# Swapping residues in a nanobody against a YCII-related domain-containing protein

The target is a YCII-related domain-containing protein: MTKFIVIYYMPAAVVAQMQSMTPEQMQAGMEPWMKWAEECGDGLVDMGTPLSNGQNVSASGSTPSKREVTGFSILQAEDMAAAQAMLTGHPHFGYGEGCEIEVHESMPMSM

The starting nanobody, numbered sequentially along its chain: DVQLQASGGGSVQAGGSLRLSCVASQNISGINVMGWYRQVPGSQRERVALIVNTFIMYAGSVEGRFTISRDNAKNSIYLQMNNLKPEDSAVYYCRAKKGQVYWGQGTQVTVSS

In silico complex, binder last:
């Protein structure tokens, strides 16, 4: 089993739209995530959290990040194809145009 | 195999409280997804609450009234049910997935109006 870092991207316009949602609308949006988590089972290592206030940090200082990262999750699967299959039909795609997922294979470190 | 033992069900009046417990036969610290489900006769089991590591999710019908918790030292998960309503009457099951899915034997909750 290999771990995969899942990064959620959401355009600022979609983020603003979600920030105006009522508690009832937010609760209704949780059900597809619960279904996804149930389907993943032990393959879902970490549900993750929403992310905000991203910073681009370099040797010369920090600036607000222009990357539209809004969350993360961690999966485990046999390979990348299996990890991608777990993301098929993911609730994140339903929030609006430009909502995307990037998934990266975690490489074991031999020391 | 994981064995799950649920307890704490019973009969209460509407507005009352119950605390369900589910004890696992194995160390649960390595089980990522655990939860509580309920079933009324003639219906499918429905999700009530899930724990995904430290993340907790509830069905909308119980949000604000029920609290799921996990105690790895006691190999247990709990469901604190407050402000119970007649529609909460069901058999409650705990569930864990460790390779396979394992279900507890359910505990009956009956809420009188």
């Amino acid at each position: 089993m290999t771990k995969f870092i899942v990064i959620y991207y959401m355009p600022a316009a979609v983020v603003a739209q979600m920030q105006s949602m009522t508690p009832e609308q937010m609760q209704a949006g949780m059900e597809p995530w619960m279904k996804w988590a149930e389907e993943c089972g032990d393959g879902l290592v970490d549900m993750g959290t929403p992310l905000s206030n991203g910073q681009n940090v370099s040797a010369s200082g920090s600036t607000p990040s222009k990357r539209e990262v809004t969350g993360f999750s961690i999966l485990q699967a046999e390979d990348m194809a299996a990890a991608q299959a777990m993301l098929t039909g993911h609730p994140h795609f339903g929030y609006g145009e430009g909502c995307e997922i990037e998934v990266h294979e975690s490489m074991p470190m031999s020391m | 195999d994981v064995q799950l033992q649920a307890s704490g069900g019973g009969s209460v009046q509407a507005g009352g409280s119950l605390r369900l417990s589910c004890v696992a036969s194995q160390n649960i610290s390595g089980i990522n997804v655990m939860g509580w489900y309920r079933q009324v006769p003639g219906s499918q089991r429905e999700r009530v609450a899930l724990i995904v590591n430290t993340f907790i999710m509830y069905a909308g019908s119980v949000e604000g009234r029920f609290t799921i918790s996990r105690d790895n030292a006691k190999n247990s998960i709990y469901l604190q049910m407050n402000n119970l309503k007649p529609e909460d009457s069901a058999v409650y099951y705990c569930r864990a997935k460790k390779g396979q899915v394992y279900w507890g034997q359910g505990t009956q909750v009956t809420v009188s109006s």

Every structure and binding outcome here is computed, and none has been measured.

## p.Asn32Arg, p.Val33Ile and p.Phe55Gln

If we make p.Asn32Arg, p.Val33Ile and p.Phe55Gln, do we lose affinity? No, we are predicted to gain it, and a nanobody that had no reliable placement on the target now has one.

In CDR1, Arg32 rests against target Asp42 and hydrogen bonds to its backbone and to target Gln76, while Ile33 covers target Gly41. In CDR2, Gln55 hydrogen bonds to target Asp46 and the backbone of target Met47 and Gly48, which a phenylalanine ring cannot do. No single swap can take the credit. All three carry forward into the parent sequence, our running best.

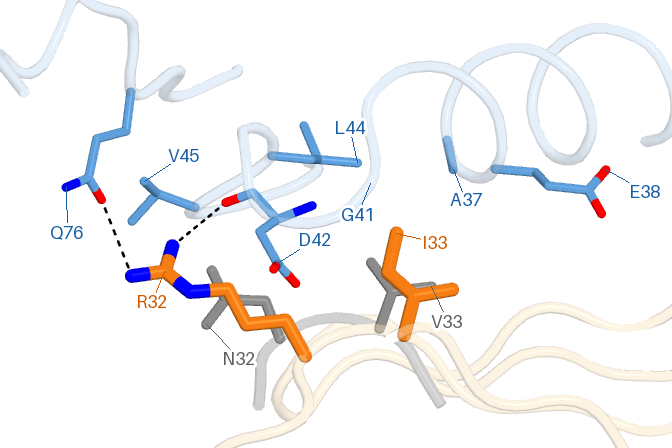
p.Asn32Arg and p.Val33Ile near target Gly41, Asp42 and Gln76, with old side chains gray, new ones orange and target residues blue. Only one of the repeated predictions is pictured each time, with dashes for its possible hydrogen bonds; only those that persist from model to model count as bonds in the text.

## p.Lys98Arg

Before p.Lys98Arg goes on the order sheet, does it hurt binding? No, it is predicted to be essentially neutral. This CDR3 lysine has no lasting contact, and arginine only grazes target Asp42, so exchanging one positive side chain for another seems to matter little. The parent sequence stays.

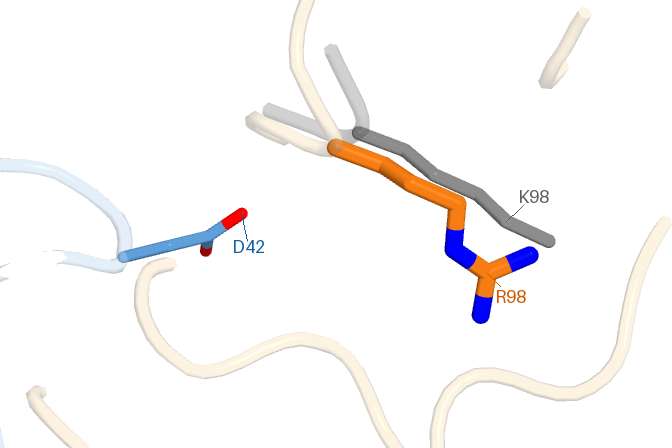
p.Lys98Arg beside target Asp42.

## p.Met57Phe

Is p.Met57Phe likely to make the binder stickier? No, it is predicted to be less sticky. Met57 in CDR2 nestles against target Trp33, Met34 and Met47, whereas the variant cannot be placed reliably. This hydrophobic patch may accept a flexible chain more readily than a rigid ring, and Met57 stays.

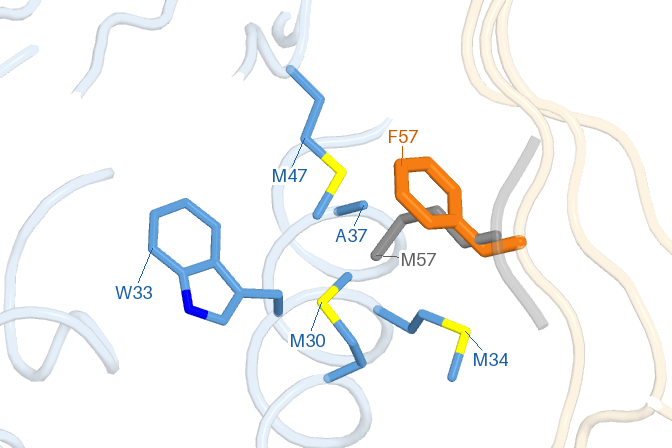
p.Met57Phe among target Trp33, Met34 and Met47.

## p.Gln55Tyr

If we make p.Gln55Tyr, do we lose affinity? Yes, predicted affinity falls, and the binding mode becomes uncertain. The amide of Gln55 bonds to target Asp46 and the backbone of target Met47 and Gly48. A bulky tyrosine probably cannot reproduce that geometry, despite its hydroxyl.

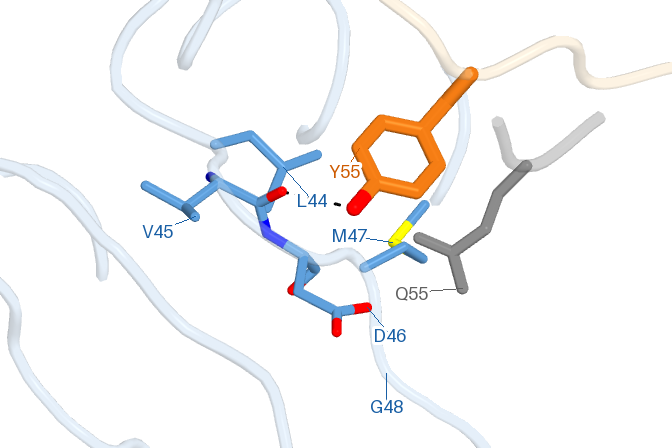
p.Gln55Tyr beside target Asp46, Met47 and Gly48.

## p.Arg32Ile, p.Asn53Phe and p.Gln55His

Do p.Arg32Ile, p.Asn53Phe and p.Gln55His together hurt binding? Yes, predicted binding suffers badly, and no convincing complex forms. All three original residues hydrogen bond to the target's loop backbone, with Asn53 in CDR2 reaching target Leu44 and Val45. Disrupting that polar network is a plausible cause, though the swaps' effects cannot be separated.

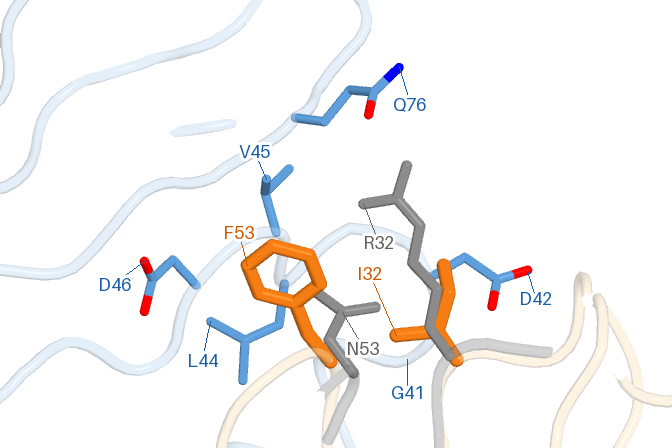
p.Arg32Ile and p.Asn53Phe, overlaid on the parent's pose, near target Asp42, Leu44 and Val45.

## p.Asn53Arg, p.Tyr58Leu and p.Arg95Gln

Are p.Asn53Arg, p.Tyr58Leu and p.Arg95Gln likely to make the binder stickier? No, it is expected to be far less sticky, with no dependable placement. In the parent sequence, Asn53 bonds to target backbone, Tyr58 in CDR2 brushes target Met30 and Met34, and Arg95 in CDR3 forms a salt bridge with target Glu38. Losing any of these could contribute.

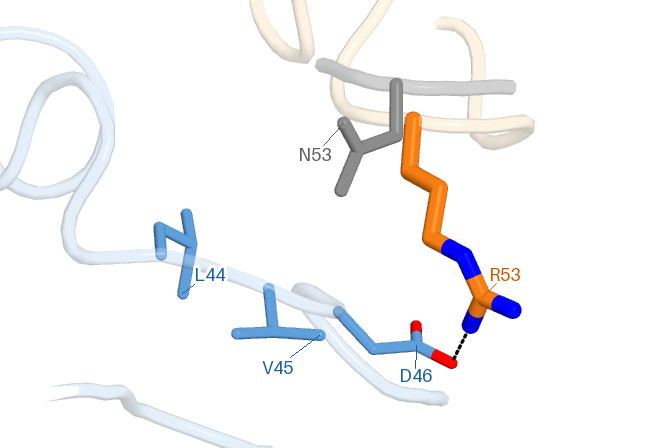
p.Asn53Arg beside target Leu44, Val45 and Asp46.

## p.Arg32Asn

If we make p.Arg32Asn, do we lose affinity? No, predicted affinity is kept. Asparagine still leans on target Asp42, though without arginine's hydrogen bonds to that residue's backbone and to target Gln76. The first step's gain therefore seems not to require Arg32, which nevertheless stays in the parent sequence.

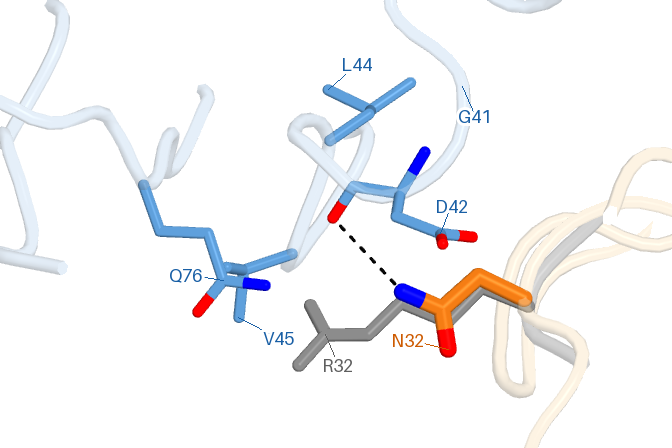
p.Arg32Asn near target Asp42 and Gln76.

## p.Val52Thr

Does p.Val52Thr hurt binding? Yes, modelled binding suffers, and the nanobody's placement becomes unreliable. Val52 in CDR2 sits against target Leu44. Threonine has nearly the same shape but trades a methyl for a hydroxyl, which suggests that this spot needs a nonpolar surface.

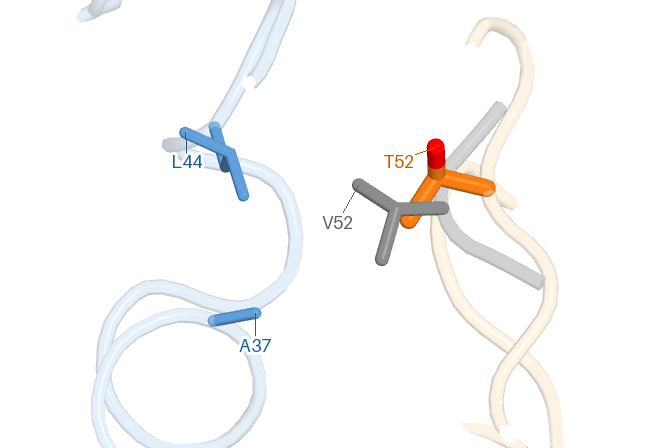
p.Val52Thr near target Ala37 and Leu44.

## p.Lys97Asp

Is p.Lys97Asp likely to make the binder stickier? Yes, it is predicted to be stickier, and Asp97 joins the parent sequence.

This CDR3 position only skims target Gly41 and Asp42, and aspartate adds a faint touch on target Glu38. Elsewhere, binder Tyr58 gains a backbone hydrogen bond to target Gln27, while binder Arg32 stops packing against target Asp42. Placing an acid near two acids would not normally help, and the local contacts do not explain the gain.

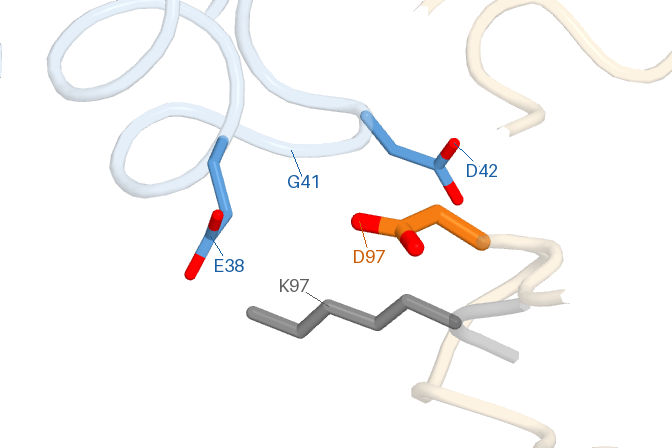
p.Lys97Asp near target Glu38, Gly41 and Asp42.

## p.Val52Ala

If we make p.Val52Ala, do we lose affinity? Yes, computed affinity falls. Valine presses against target Leu44, whereas the shorter alanine scarcely reaches target Leu44 and Met47. Binder Ile33 picks up contact with that leucine, apparently without making up for the lost bulk.

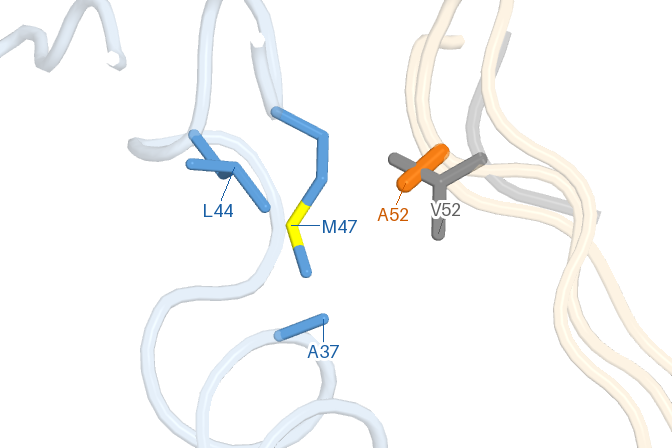
p.Val52Ala near target Ala37, Leu44 and Met47.

## p.Ile33Val, p.Arg95Asn and p.Asp97Arg

Before we order p.Ile33Val, p.Arg95Asn and p.Asp97Arg, do they hurt binding? Yes, predicted binding suffers. Val33 keeps target Gly41 but loses target Ala37, and Asn95 gives up the packing and salt bridge with target Glu38. Arg97 makes its own salt bridge to that glutamate and bonds to its backbone, yet these new contacts do not rescue the combination.

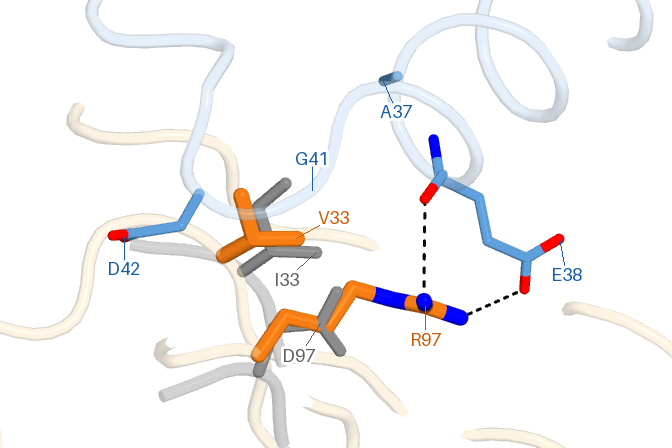
p.Asp97Arg and p.Ile33Val near target Ala37, Glu38 and Gly41.

## p.Arg32Met, p.Tyr58Asp and p.Arg95Asn

Are p.Arg32Met, p.Tyr58Asp and p.Arg95Asn likely to make the binder stickier? No, it is predicted to be far less sticky, with no trustworthy binding mode. In the parent sequence, these positions make polar contacts with target Asp42, Gln27 and Glu38, respectively. Disturbing all three loops at once may be too much, but no single swap can be blamed.

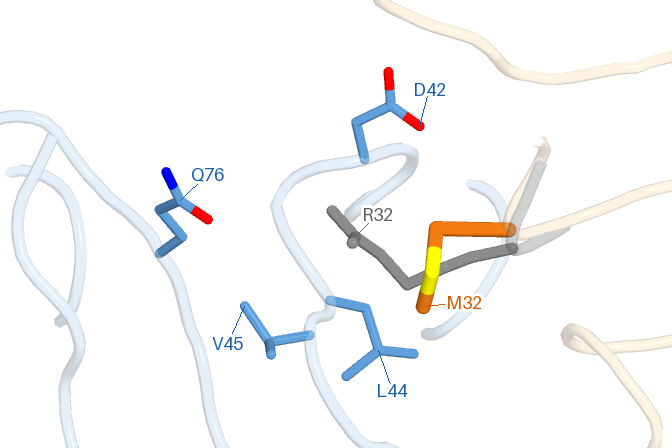
p.Arg32Met, overlaid on the parent's pose, near target Asp42, Val45 and Gln76.

## p.Val52Ile

If we make p.Val52Ile, do we lose affinity? No, modelled affinity holds. Isoleucine keeps the contact with target Leu44 and also reaches target Ala37, without a clear benefit, so Val52 stays. Together with the threonine and alanine steps, this points to a need for a hydrophobic side chain at least as large as valine.

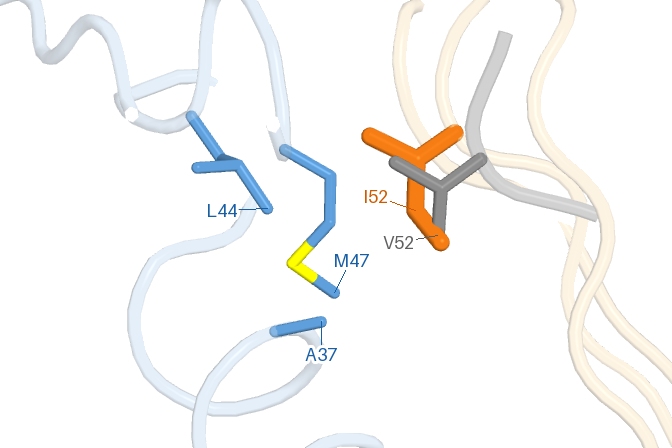
p.Val52Ile near target Ala37, Leu44 and Met47.

## p.Asn53Leu

Does p.Asn53Leu hurt binding? Yes, binding is expected to suffer. Asn53 hydrogen bonds to the backbone of target Val45, while the similarly sized leucine can only lie against target Val45 and Asp46. Binder Ile33 also gains contact with target Leu44, but the hydrogen bond appears to be worth more than the added packing.

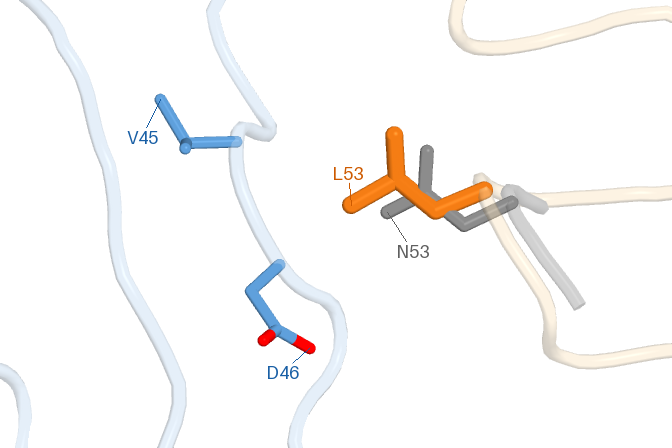
p.Asn53Leu beside target Val45 and Asp46.

## p.Ile56Ser

Is p.Ile56Ser likely to make the binder stickier? Yes, it is predicted to be far stickier, and Ser56 enters the parent sequence.

Neither residue at this CDR2 position keeps a contact with the target, and binder Arg95 even loses its salt bridge to target Glu38, so the contacts leave the gain unexplained. A small polar residue might suit the loop between Gln55 and Met57, but that is conjecture.

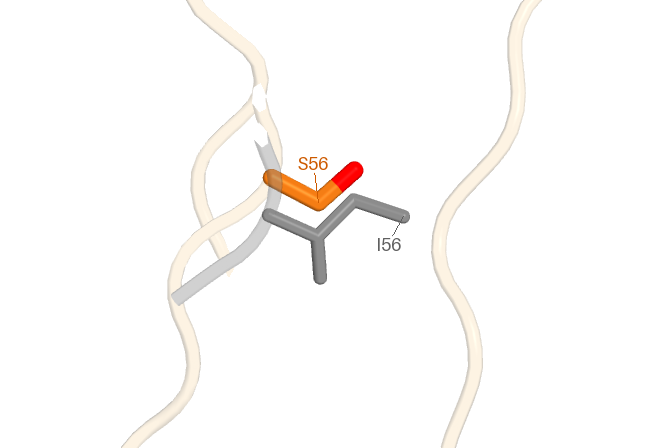
p.Ile56Ser, with no target residue close enough to draw.

## p.Arg32Leu

If we make p.Arg32Leu, do we lose affinity? Yes, predicted affinity falls sharply. Arg32 now forms a salt bridge with target Asp42, hydrogen bonds to its backbone and to target Gln76, and rests on target Val45. Leucine keeps only the last of these.

Binder Asn53 also loses its bond to target Val45. A restored bridge from Arg95 to target Glu38 and a new backbone bond from binder Gly99 to target Asp42 apparently cannot compensate.

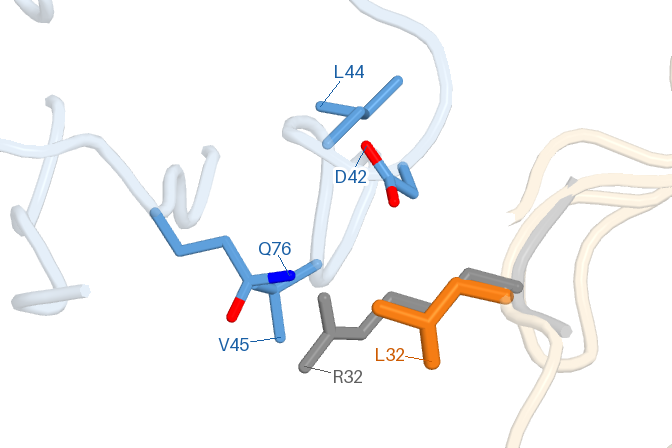
p.Arg32Leu near target Asp42, Val45 and Gln76.

## p.Gly99Met

Before p.Gly99Met goes on the order sheet, does it hurt binding? Yes, computed binding suffers. Either residue at this CDR3 position only grazes target Asp42, and binder Arg95 regains its bridge to target Glu38, so the contacts offer no clear cause. The loop may need glycine's backbone freedom.

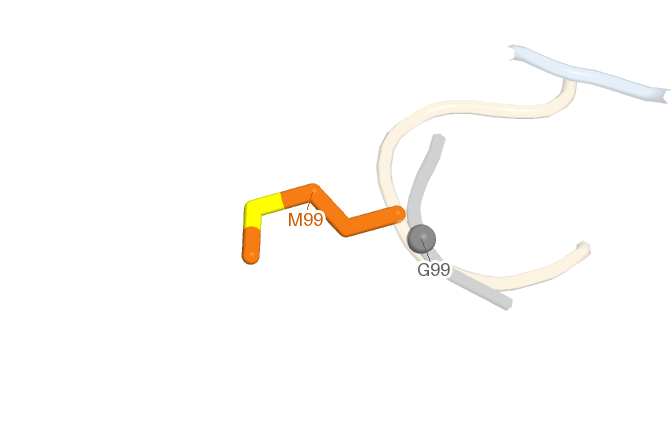
p.Gly99Met, with no target residue near enough to show.

## p.Arg32Lys

Is p.Arg32Lys likely to make the binder stickier? No, it is predicted to be less sticky. Lysine keeps the positive charge and the contact with target Val45, but loses the polar bonds to target Asp42 and Gln76. Arginine's broad guanidinium group seems to matter in this parent sequence, although an earlier one tolerates asparagine.

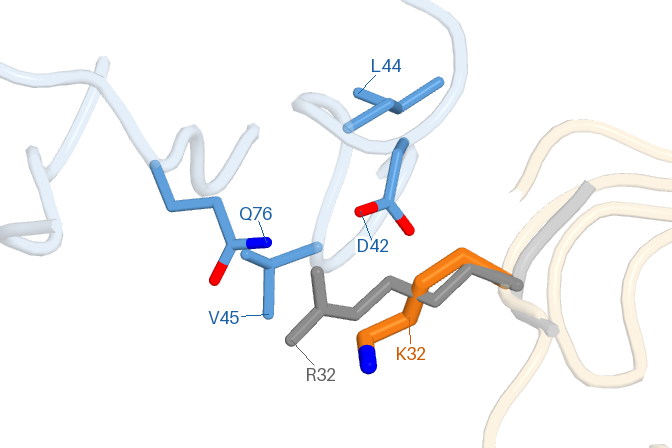
p.Arg32Lys near target Asp42, Val45 and Gln76.

## p.Asp97Arg

If we make p.Asp97Arg alone, do we lose affinity? Yes, predicted affinity drops steeply. Arg97 keeps the contact with target Gly41 and adds a hydrogen bond to the backbone of target Glu38. Binder Gln55 and Gly99 gain hydrogen bonds too, but Arg32 loses its salt bridge to target Asp42. Since lysine also fares worse than aspartate here, a positive charge may unsettle the binder's own nearby arginines.

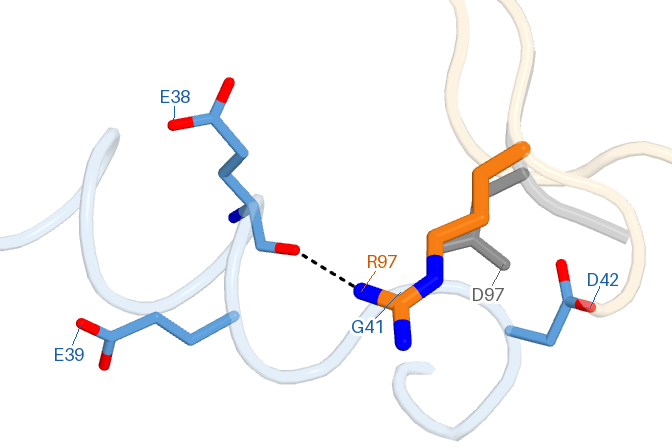
p.Asp97Arg near target Glu38, Gly41 and Asp42.

## What this target wants from a binder

The best design carries p.Asn32Arg, p.Val33Ile, p.Phe55Gln, p.Ile56Ser and p.Lys97Asp, and is predicted to bind far better than the start: DVQLQASGGGSVQAGGSLRLSCVASQNISGIRIMGWYRQVPGSQRERVALIVNTQSMYAGSVEGRFTISRDNAKNSIYLQMNNLKPEDSAVYYCRADKGQVYWGQGTQVTVSS

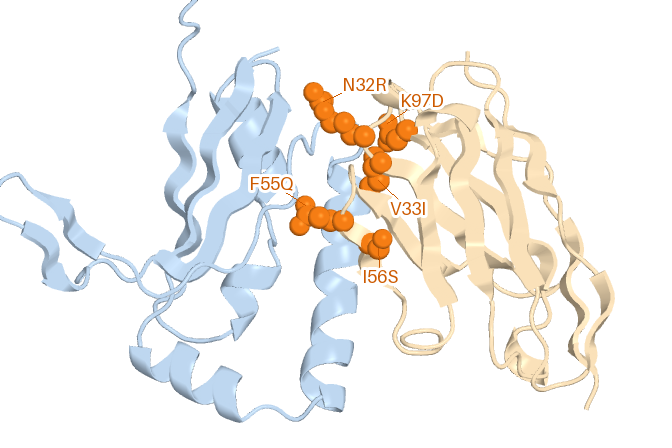
The whole final complex, with the target pale blue, the binder pale orange and side chains that differ from the start as orange spheres.

Along the target's loop, the predictions favor side chains that hydrogen bond to backbone: Arg32 to target Asp42, Asn53 to target Val45 and Gln55 to target Gly48. Arg32 also pairs with that aspartate's charge and reaches target Gln76.

Beside these, they favor well-fitted hydrophobic residues: valine or isoleucine at 52 against target Leu44, and flexible Met57 against target Met30, Met34 and Met47. Ile33 covers target Ala37 and Gly41. Framework Tyr37 and Arg47, neither of them varied, make polar contacts with Glu38 on the target's helix.

The predictions also favor Ser56, Asp97 and Gly99, although these make little or no contact. They argue against leucine or lysine at 32, a smaller or polar residue at 52, leucine at 53, large rings at 55 or 57, and positive charge at 97, however acidic the neighbouring target surface looks.